# Designing a minibinder for an AraC-family regulator

A cysteine, set in a helix among alanines, marks the binding site on this target, an AraC-family transcriptional regulator from an unclassified Pseudomonas. The sequence may cover just one domain. All structures and outcomes here come from computation, with nothing measured in a laboratory.

Target: MDTGNAQSDLPAIRLSAWQLCRAKQLIEAHLDEPLSIAWLARECSLSRCHFSCAFHGSTGVSPHQWLTRARLARARNLLLAGNSVAAVACACGFNDQAHFARVFSRWQGLAPSRWRSAQQLDG

Starting 66-residue binder: SMSLAEQLEEILKREGPVASQIGVSFMKKHQAGEATPKDFARLRRFLLKMKKHVKIPDELIEEVLK

Co-folded model of the target and the binder:
Amino acid sequence: MDTGNAQSDLPAIRLSAWQLCRAKQLIEAHLDEPLSIAWLARECSLSRCHFSCAFHGSTGVSPHQWLTRARLARARNLLLAGNSVAAVACACGFNDQAHFARVFSRWQGLAPSRWRSAQQLDG
Amino acid sequence: SMSLAEQLEEILKREGPVASQIGVSFMKKHQAGEATPKDFARLRRFLLKMKKHVKIPDELIEEVLK
């Protein structure tokens, strides 16, 4: 049901199903390294501005927010698998452990090692 | 005496399975002659980030990536 509520004010711009699938695949394949939004847009045959607007129109979040969410999802899995916080930060594309810890804490509510401990209390 | 590649793998093993697998996966490609410049760049970037937190000698990094 289309409510007509266009809070994004960009209902006319969406990625095609192919472009959205491709963008998500490219993001997932590049979590461990710097990822240029401009490069991602060109892989979808779009300018950076057009891609960012269309990605938001399709997903509800910016490409950067999507990338951060994807990196943190991988980070949670890697923390639970017994990797050091340093290794997790590096494998998920963060510049260093301190930066990773700040981003992780902001999104998850706890520092990485404390978050891992809290998840394993039933253990 | 361990090779430089083996020394690096032992260092990464202490950091957990993801670091260990990154090293092993690269070495398999390298031995098969299938490692691309992108594979080398990815490993170099990973090791330089890890070096900020784990002692990895610079000569070890340079020798593995030759």
């Amino acid at each position: 049901m289309d409510t007509g509520n266009a809070q994004s004010d960009l209902p006319a711009i969406r990625l095609s199903a192919w472009q959205l699938c491709r963008a998500k695949q490219l993001i997932e394949a590049h979590l461990d390294e710097p990822l240029s939004i401009a490069w991602l847009a060109r892989e979808c045959s779009l300018s950076r501005c057009h891609f960012s607007c269309a990605f938001h129109g399709s997903t509800g979040v910016s490409p950067h927010q999507w990338l951060t969410r994807a990196r943190l999802a991988r980070a949670r899995n890697l923390l639970l698998a017994g990797n050091s916080v340093a290794a997790v930060a590096c494998a998920c594309g963060f510049n260093d452990q301190a930066h990773f810890a700040r981003v992780f804490s902001r999104w998850q509510g706890l520092a990485p090692s404390r978050w891992r401990s809290a998840q394993q209390l039933d253990g | 005496s361990m090779s430089l590649a083996e020394q690096l793998e032992e260092i990464l093993k202490r950091e957990g399975p993801v670091a260990s697998q990154i090293g092993v996966s690269f070495m398999k490609k390298h031995q098969a002659g299938e490692a691309t410049p992108k594979d080398f760049a990815r490993l170099r970037r990973f090791l330089l980030k890890m070096k900020k937190h784990v002692k990895i000698p610079d000569e070890l990094i340079e020798e593995v990536l030759k």

At the outset, binder helix 3 runs past the target's Glu33, Cys90 and Gln97, while the end of helix 1 and the start of helix 2 meet the target's Asn83 and Ser84. Each round mutates the baseline, the best binder so far, and is compared with it.

## Round 1

Q: What does S20L do in helix 2?

A: It comes out ahead in the prediction and joins the baseline. Neither serine nor leucine keeps steady contact with the target, so contacts do not explain the gain. Leucine's greater tendency to form helix may steady the binder itself.

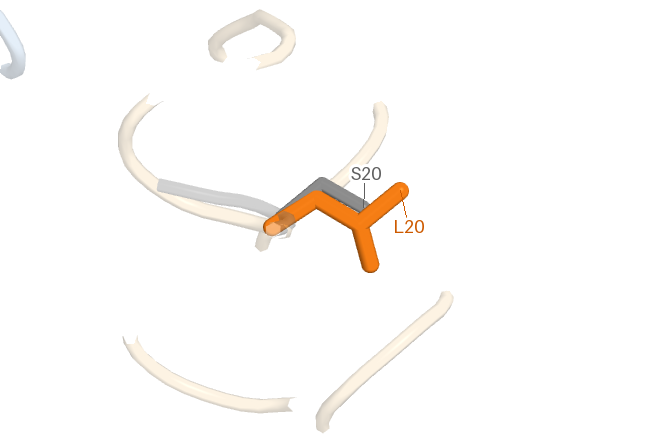
S20L, with the old side chain gray and the new one orange; target residues, blue in these close-ups, are too distant to appear. The close-ups each come from a single predicted structure, whose polar contacts are dashed; only those that persist from model to model count as bonds in the text.

## Round 2

Q: How does F46I fare in helix 3?

A: It is strongly disfavored by the calculation and is dropped. Phe46 rests against the target's Cys90, whereas the isoleucine variant has no reliable binding position. A shorter, branched side chain probably cannot replace the flat ring against the sulfur.

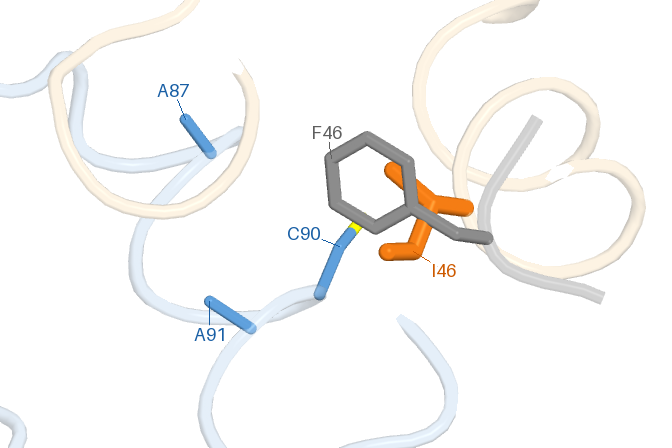
F46I, laid onto the earlier pose, with target Ala87, Cys90 and Ala91.

## Round 3

Q: What follows from R45F, also in helix 3?

A: The prediction is about level, and Arg45 stays. Phenylalanine gives up the salt bridge to target Glu33 but still touches target Pro34, and binder Lys49 gains a hydrogen bond to the backbone of target Cys90. The salt bridge seems dispensable, or its loss is offset.

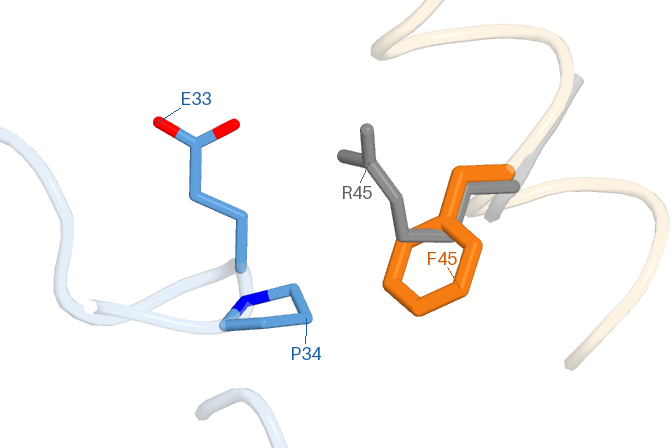
R45F beside target Glu33 and Pro34.

## Round 4

Q: What happens with E15L in helix 1 and V18E in helix 2?

A: The pair falls far behind in the prediction and is discarded. Glu15 hydrogen-bonds to target Ser84, both backbone to backbone and through a side chain. Val18 nestles against target Leu78, Asn83 and Ala91, with a backbone hydrogen bond to Asn83. The variant cannot be placed with confidence. Removing a polar group or pushing a charge into a greasy patch could each be responsible.

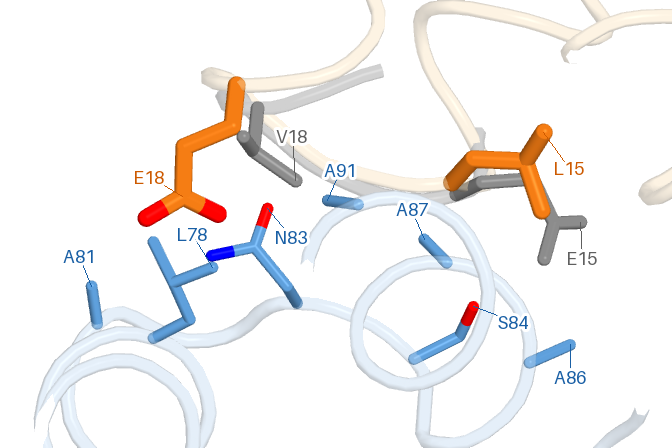
E15L and V18E, laid onto the earlier pose, near target Leu78, Asn83, Ser84 and Ala91.

## Round 5

Q: What is the effect of H53R in helix 3?

A: It is computed to be highly unfavorable, so His53 remains. Both side chains touch the target's Ala86 and Gln97, but arginine lacks histidine's hydrogen bond to the Gln97 backbone. That loss may contribute, and a long, charged chain may fit less well than a compact ring.

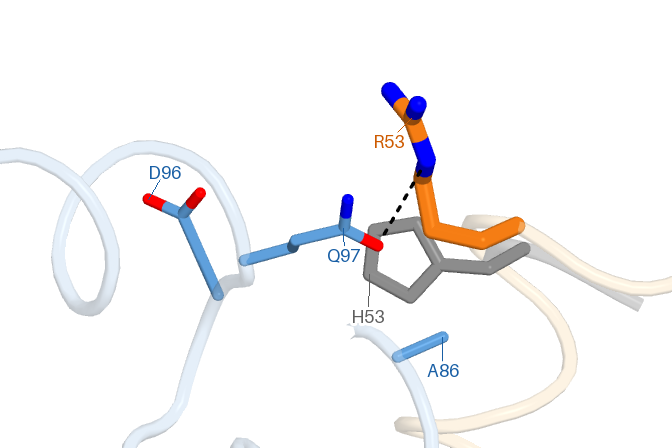
H53R with target Ala86, Asp96 and Gln97.

## Round 6

Q: How does F46H compare with the baseline?

A: It is far inferior by the score and is not kept. Phe46's contact with target Cys90 gives way to an uncertain binding position. Histidine is aromatic too, but smaller and more polar, which likely suits this nonpolar surface poorly.

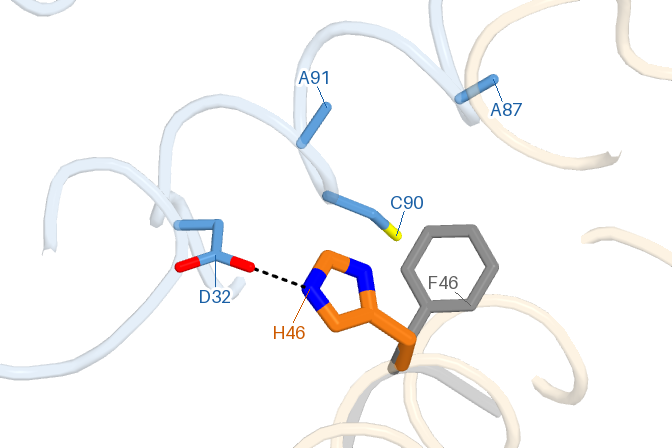
F46H with target Asp32, Ala87, Cys90 and Ala91.

## Round 7

Q: What does E15D do at the end of helix 1?

A: It is predicted to destabilize the complex severely, and Glu15 stays. The hydrogen bonds to target Ser84 give way to no dependable arrangement. Aspartate keeps the charge but is one carbon shorter and less suited to helices, so reach or local backbone shape probably matters.

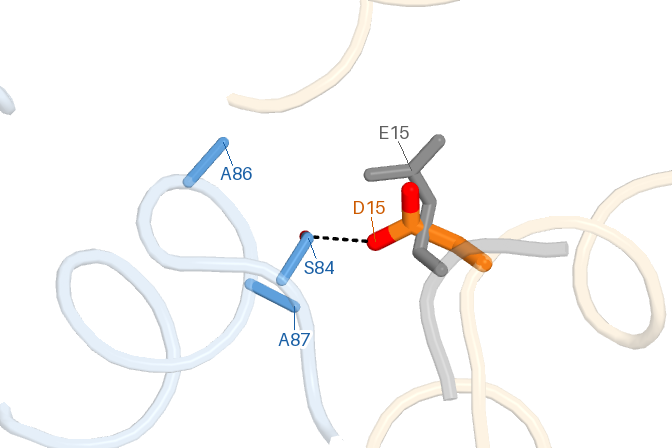
E15D near target Ser84, Ala86 and Ala87.

## Round 8

Q: What comes of K38R in helix 3?

A: The calculation favors it, and it enters the baseline. Lys38 only grazes the target's His30 and Glu33. Arg38 lies against His30, hydrogen-bonds to it and to the backbone of target Ala29, and forms a salt bridge with Glu33. Arginine's broad guanidinium group can engage several partners at once, which plausibly explains the gain.

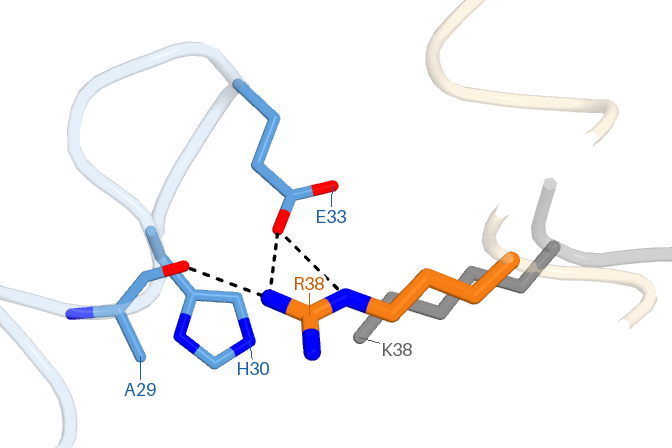
K38R with target Ala29, His30 and Glu33.

## Round 9

Q: How does E15D fare with Arg38 present?

A: Again it lands far behind in the prediction and is set aside. The model finds no trustworthy placement once Glu15, the partner of target Ser84, is shortened. Arg38's added contacts elsewhere evidently do not compensate.

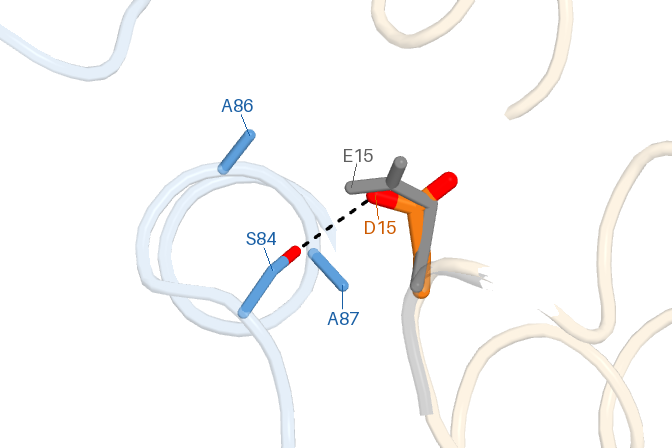
E15D beside target Ser84, Ala86 and Ala87.

## Round 10

Q: What does E10A do in helix 1?

A: The computed result is essentially unchanged, and Glu10 is retained. Neither side chain has lasting contact with the target, so this charge appears to matter little.

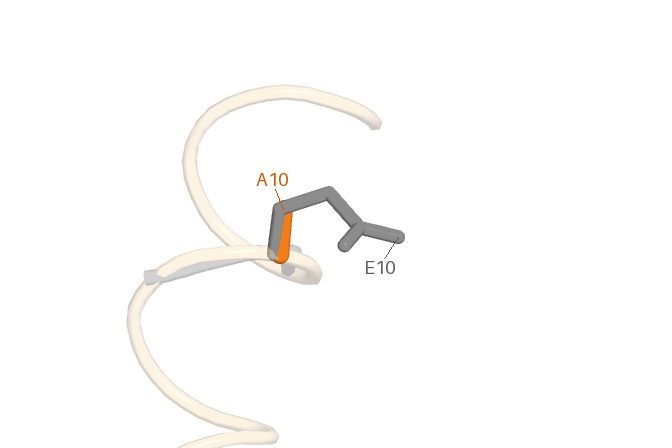
E10A, with no target residue near enough to draw.

## Round 11

Q: What results from R38E with H53T?

A: The combination is inferior by the score and is dropped. Glu38 loses Arg38's hold on target Ala29, His30 and Glu33, and may be repelled by Glu33. Thr53 only skims target Ala86 and Gln97, where histidine sat snugly. Binder Arg45 also loses close contact with target Glu33 and Pro34, as does binder Lys49 with target Cys90. Helix 3 seems to loosen, though the mutations' shares cannot be separated.

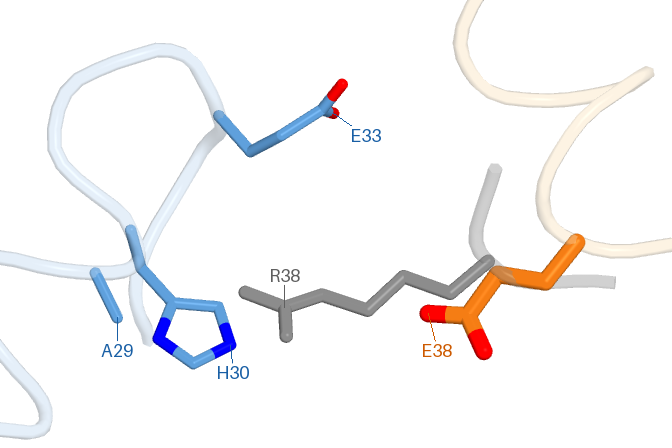
R38E with target Ala29, His30 and Glu33.

## Round 12

Q: What about R42E with F46Y, both in helix 3?

A: Together they are computed to be very unfavorable, and neither is kept. Arg42 forms a salt bridge with target Asp32, and Phe46 covers target Cys90 and Ala91; the variant has no convincing docked position. Glutamate would face a like charge, and tyrosine would bring a hydroxyl to a nonpolar patch. Either could be the cause.

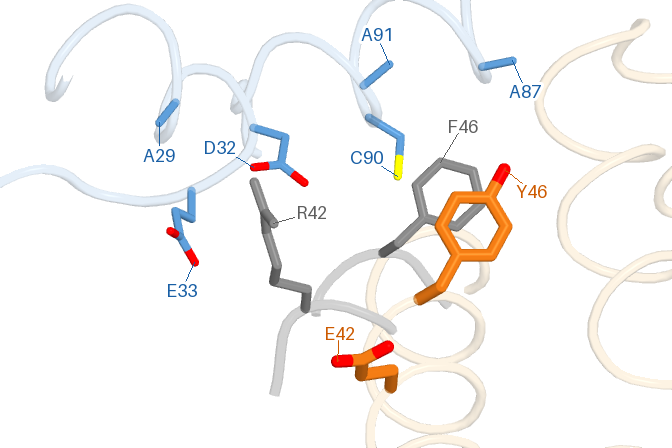
R42E and F46Y near target Asp32, Glu33, Cys90 and Ala91.

## Round 13

Q: How does R42K fare?

A: The calculation disfavors it, so Arg42 stays. Lysine preserves the salt bridge to target Asp32 and adds contact with target Glu33, so the contacts do not explain the decline. Arginine's wider charged group may suit this acidic loop better.

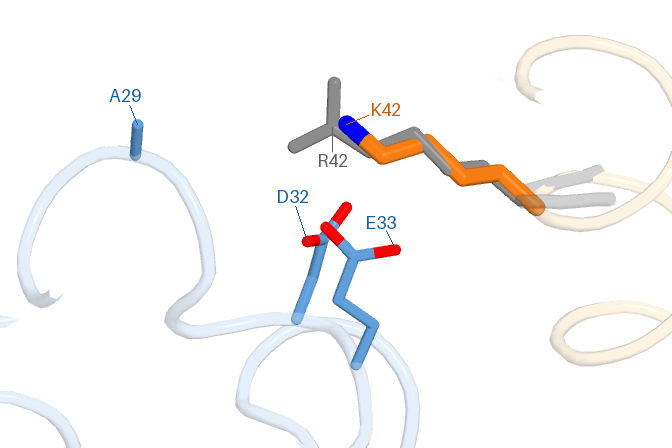
R42K with target Ala29, Asp32 and Glu33.

## Round 14

Q: What happens when E15H accompanies R38A?

A: The pair is predicted to destabilize the complex greatly and is discarded. It replaces both Glu15, bonded to target Ser84, and Arg38, bonded to target Ala29, His30 and Glu33, and the binder's placement becomes uncertain. Disturbing separate anchors together is a likely reason, but neither mutation is isolated.

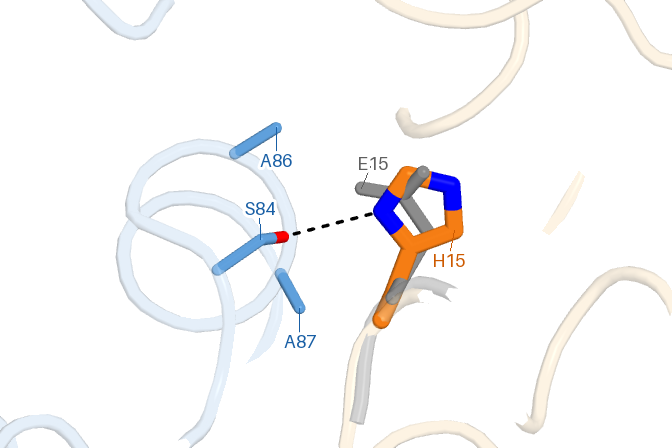
E15H near target Ser84, Ala86 and Ala87.

## Round 15

Q: What do G23V in helix 2 and L60I in helix 4 do?

A: They are superior by the score, and both join the baseline. Neither position steadily touches the target, before or after, although binder Glu15 now also presses against target Ser84. Replacing a flexible glycine or adjusting internal packing may help the binder hold its shape. Neither mutation can be credited alone.

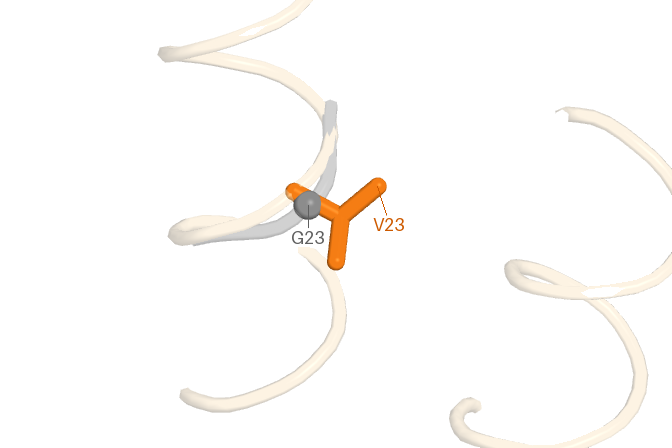
G23V, with no target residue within drawing range.

## Round 16

Q: What is the effect of R42Y?

A: It comes out behind in the prediction and is not adopted. Arg42 now forms salt bridges with target Asp32 and Glu33, whereas tyrosine touches and hydrogen-bonds to Asp32 alone. Binder Arg38 loses its bond to the target's Ala29 backbone, and binder Phe46 loses target Ala91, though binder Lys49 gains a bond to the target's Cys90 backbone. As with lysine, the result suggests that the loop prefers arginine's combination of charge and shape.

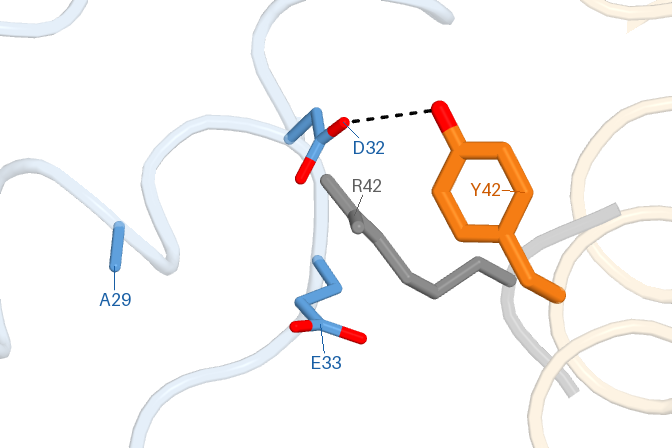
R42Y with target Ala29, Asp32 and Glu33.

## Round 17

Q: How does P17L fare at the start of helix 2?

A: It is computed to be unfavorable, and Pro17 remains. Proline lies against target Asn83, while leucine trades that contact for a backbone hydrogen bond to the same residue. Proline's rigid ring may fix the start of the helix in a way the new bond cannot replace.

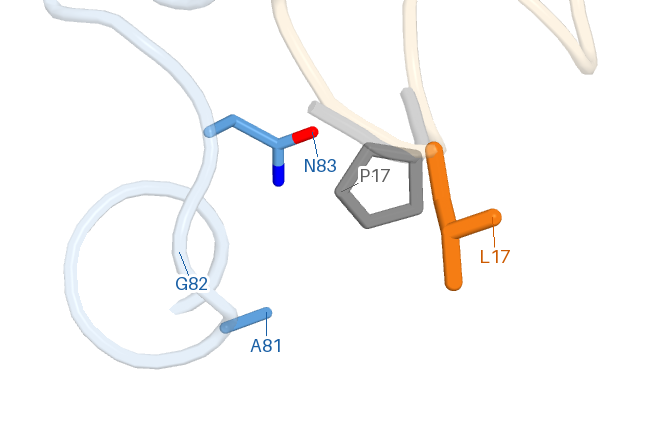
P17L with target Ala81, Gly82 and Asn83.

## Round 18

Q: What follows from G16A, in the loop after helix 1, with R45K?

A: The calculation heavily disfavors the pair, and the baseline stands. Gly16 brushes target Gly82 and Asn83, while Arg45 touches target Pro34 and forms a salt bridge with target Glu33. The variant lacks a reliable placement. Since position 45 tolerated phenylalanine, suspicion falls on alanine straining the turn, but G16A is not tested alone.

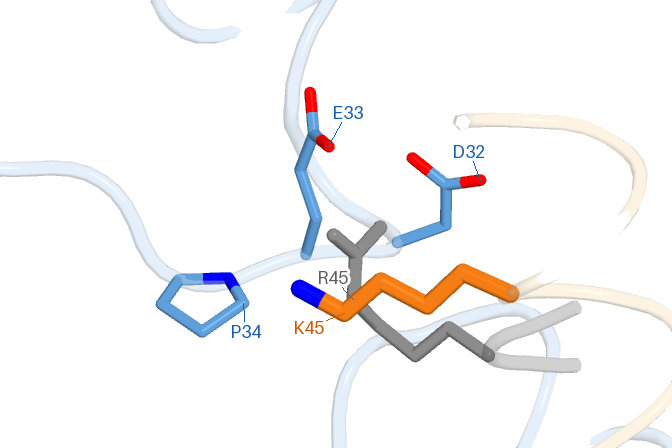
R45K with target Asp32, Glu33 and Pro34.

## Round 19

Q: What does F46V do?

A: It trails far behind in the prediction and is dropped. Phe46 spans target Cys90 and Ala91, and with valine the model cannot settle on a binding position. Together with isoleucine and histidine, this suggests a need for a large, flat, nonpolar side chain.

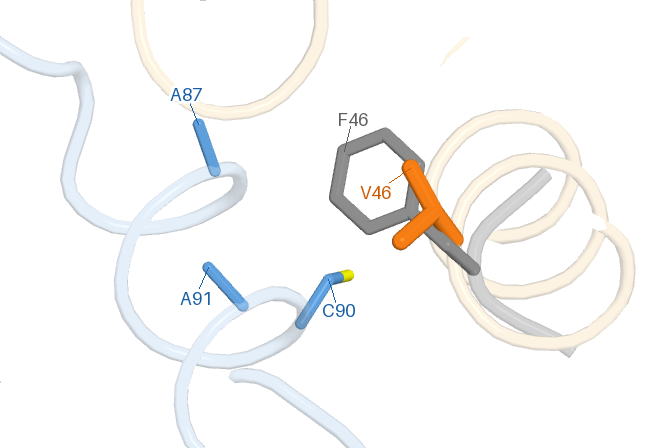
F46V, laid onto the earlier pose, with target Ala87, Cys90 and Ala91.

## The resulting design

The best design overall carries S20L, G23V, K38R and L60I. It comes out far ahead of the start in the prediction, with a confidently modelled interface. Among these mutations, only K38R touches the target steadily.

Final binder: SMSLAEQLEEILKREGPVALQIVVSFMKKHQAGEATPRDFARLRRFLLKMKKHVKIPDEIIEEVLK

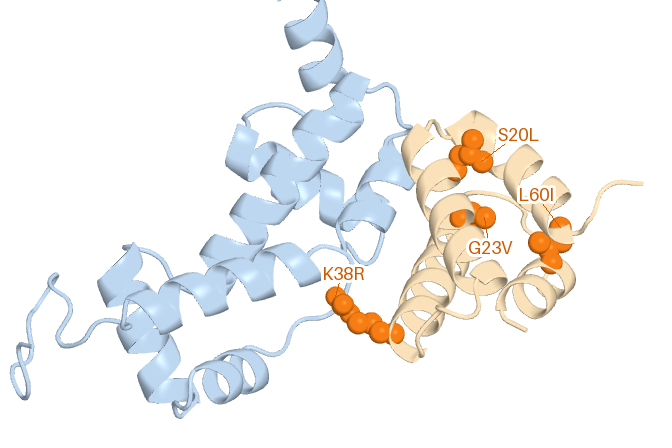
The final complex, with the target pale blue, the binder pale orange and side chains that differ from the start as orange spheres.

## What this target wants

The predictions favor a nonpolar center, with binder Phe46 over the target's Cys90 and Ala91. Binder Val18, Ile22 and Met50 fill out the patch formed with target Leu78 and Ala87, although none is varied alone.

At the target's Asn83 and Ser84, the calculations favor binder Glu15 and Pro17, and keeping Gly16 between them is prudent. Near target Ala29, His30, Asp32 and Glu33, they favor arginine at binder positions 38 and 42, while position 45 also accepts phenylalanine. Further along helix 3, binder Lys49 and Lys52 hydrogen-bond to the backbone of target Phe94 and Asn95, respectively, and binder His53 is preferred against target Ala86 and Gln97. Hydrophobic substitutions away from the interface can also help, perhaps by steadying the fold.

The predictions advise against smaller or more polar side chains at binder position 46, aspartate at 15, leucine at 17, arginine at 53, and lysine or tyrosine at 42. Acidic residues at binder positions 18, 38 and 42 also look risky, though that evidence comes only from paired mutations.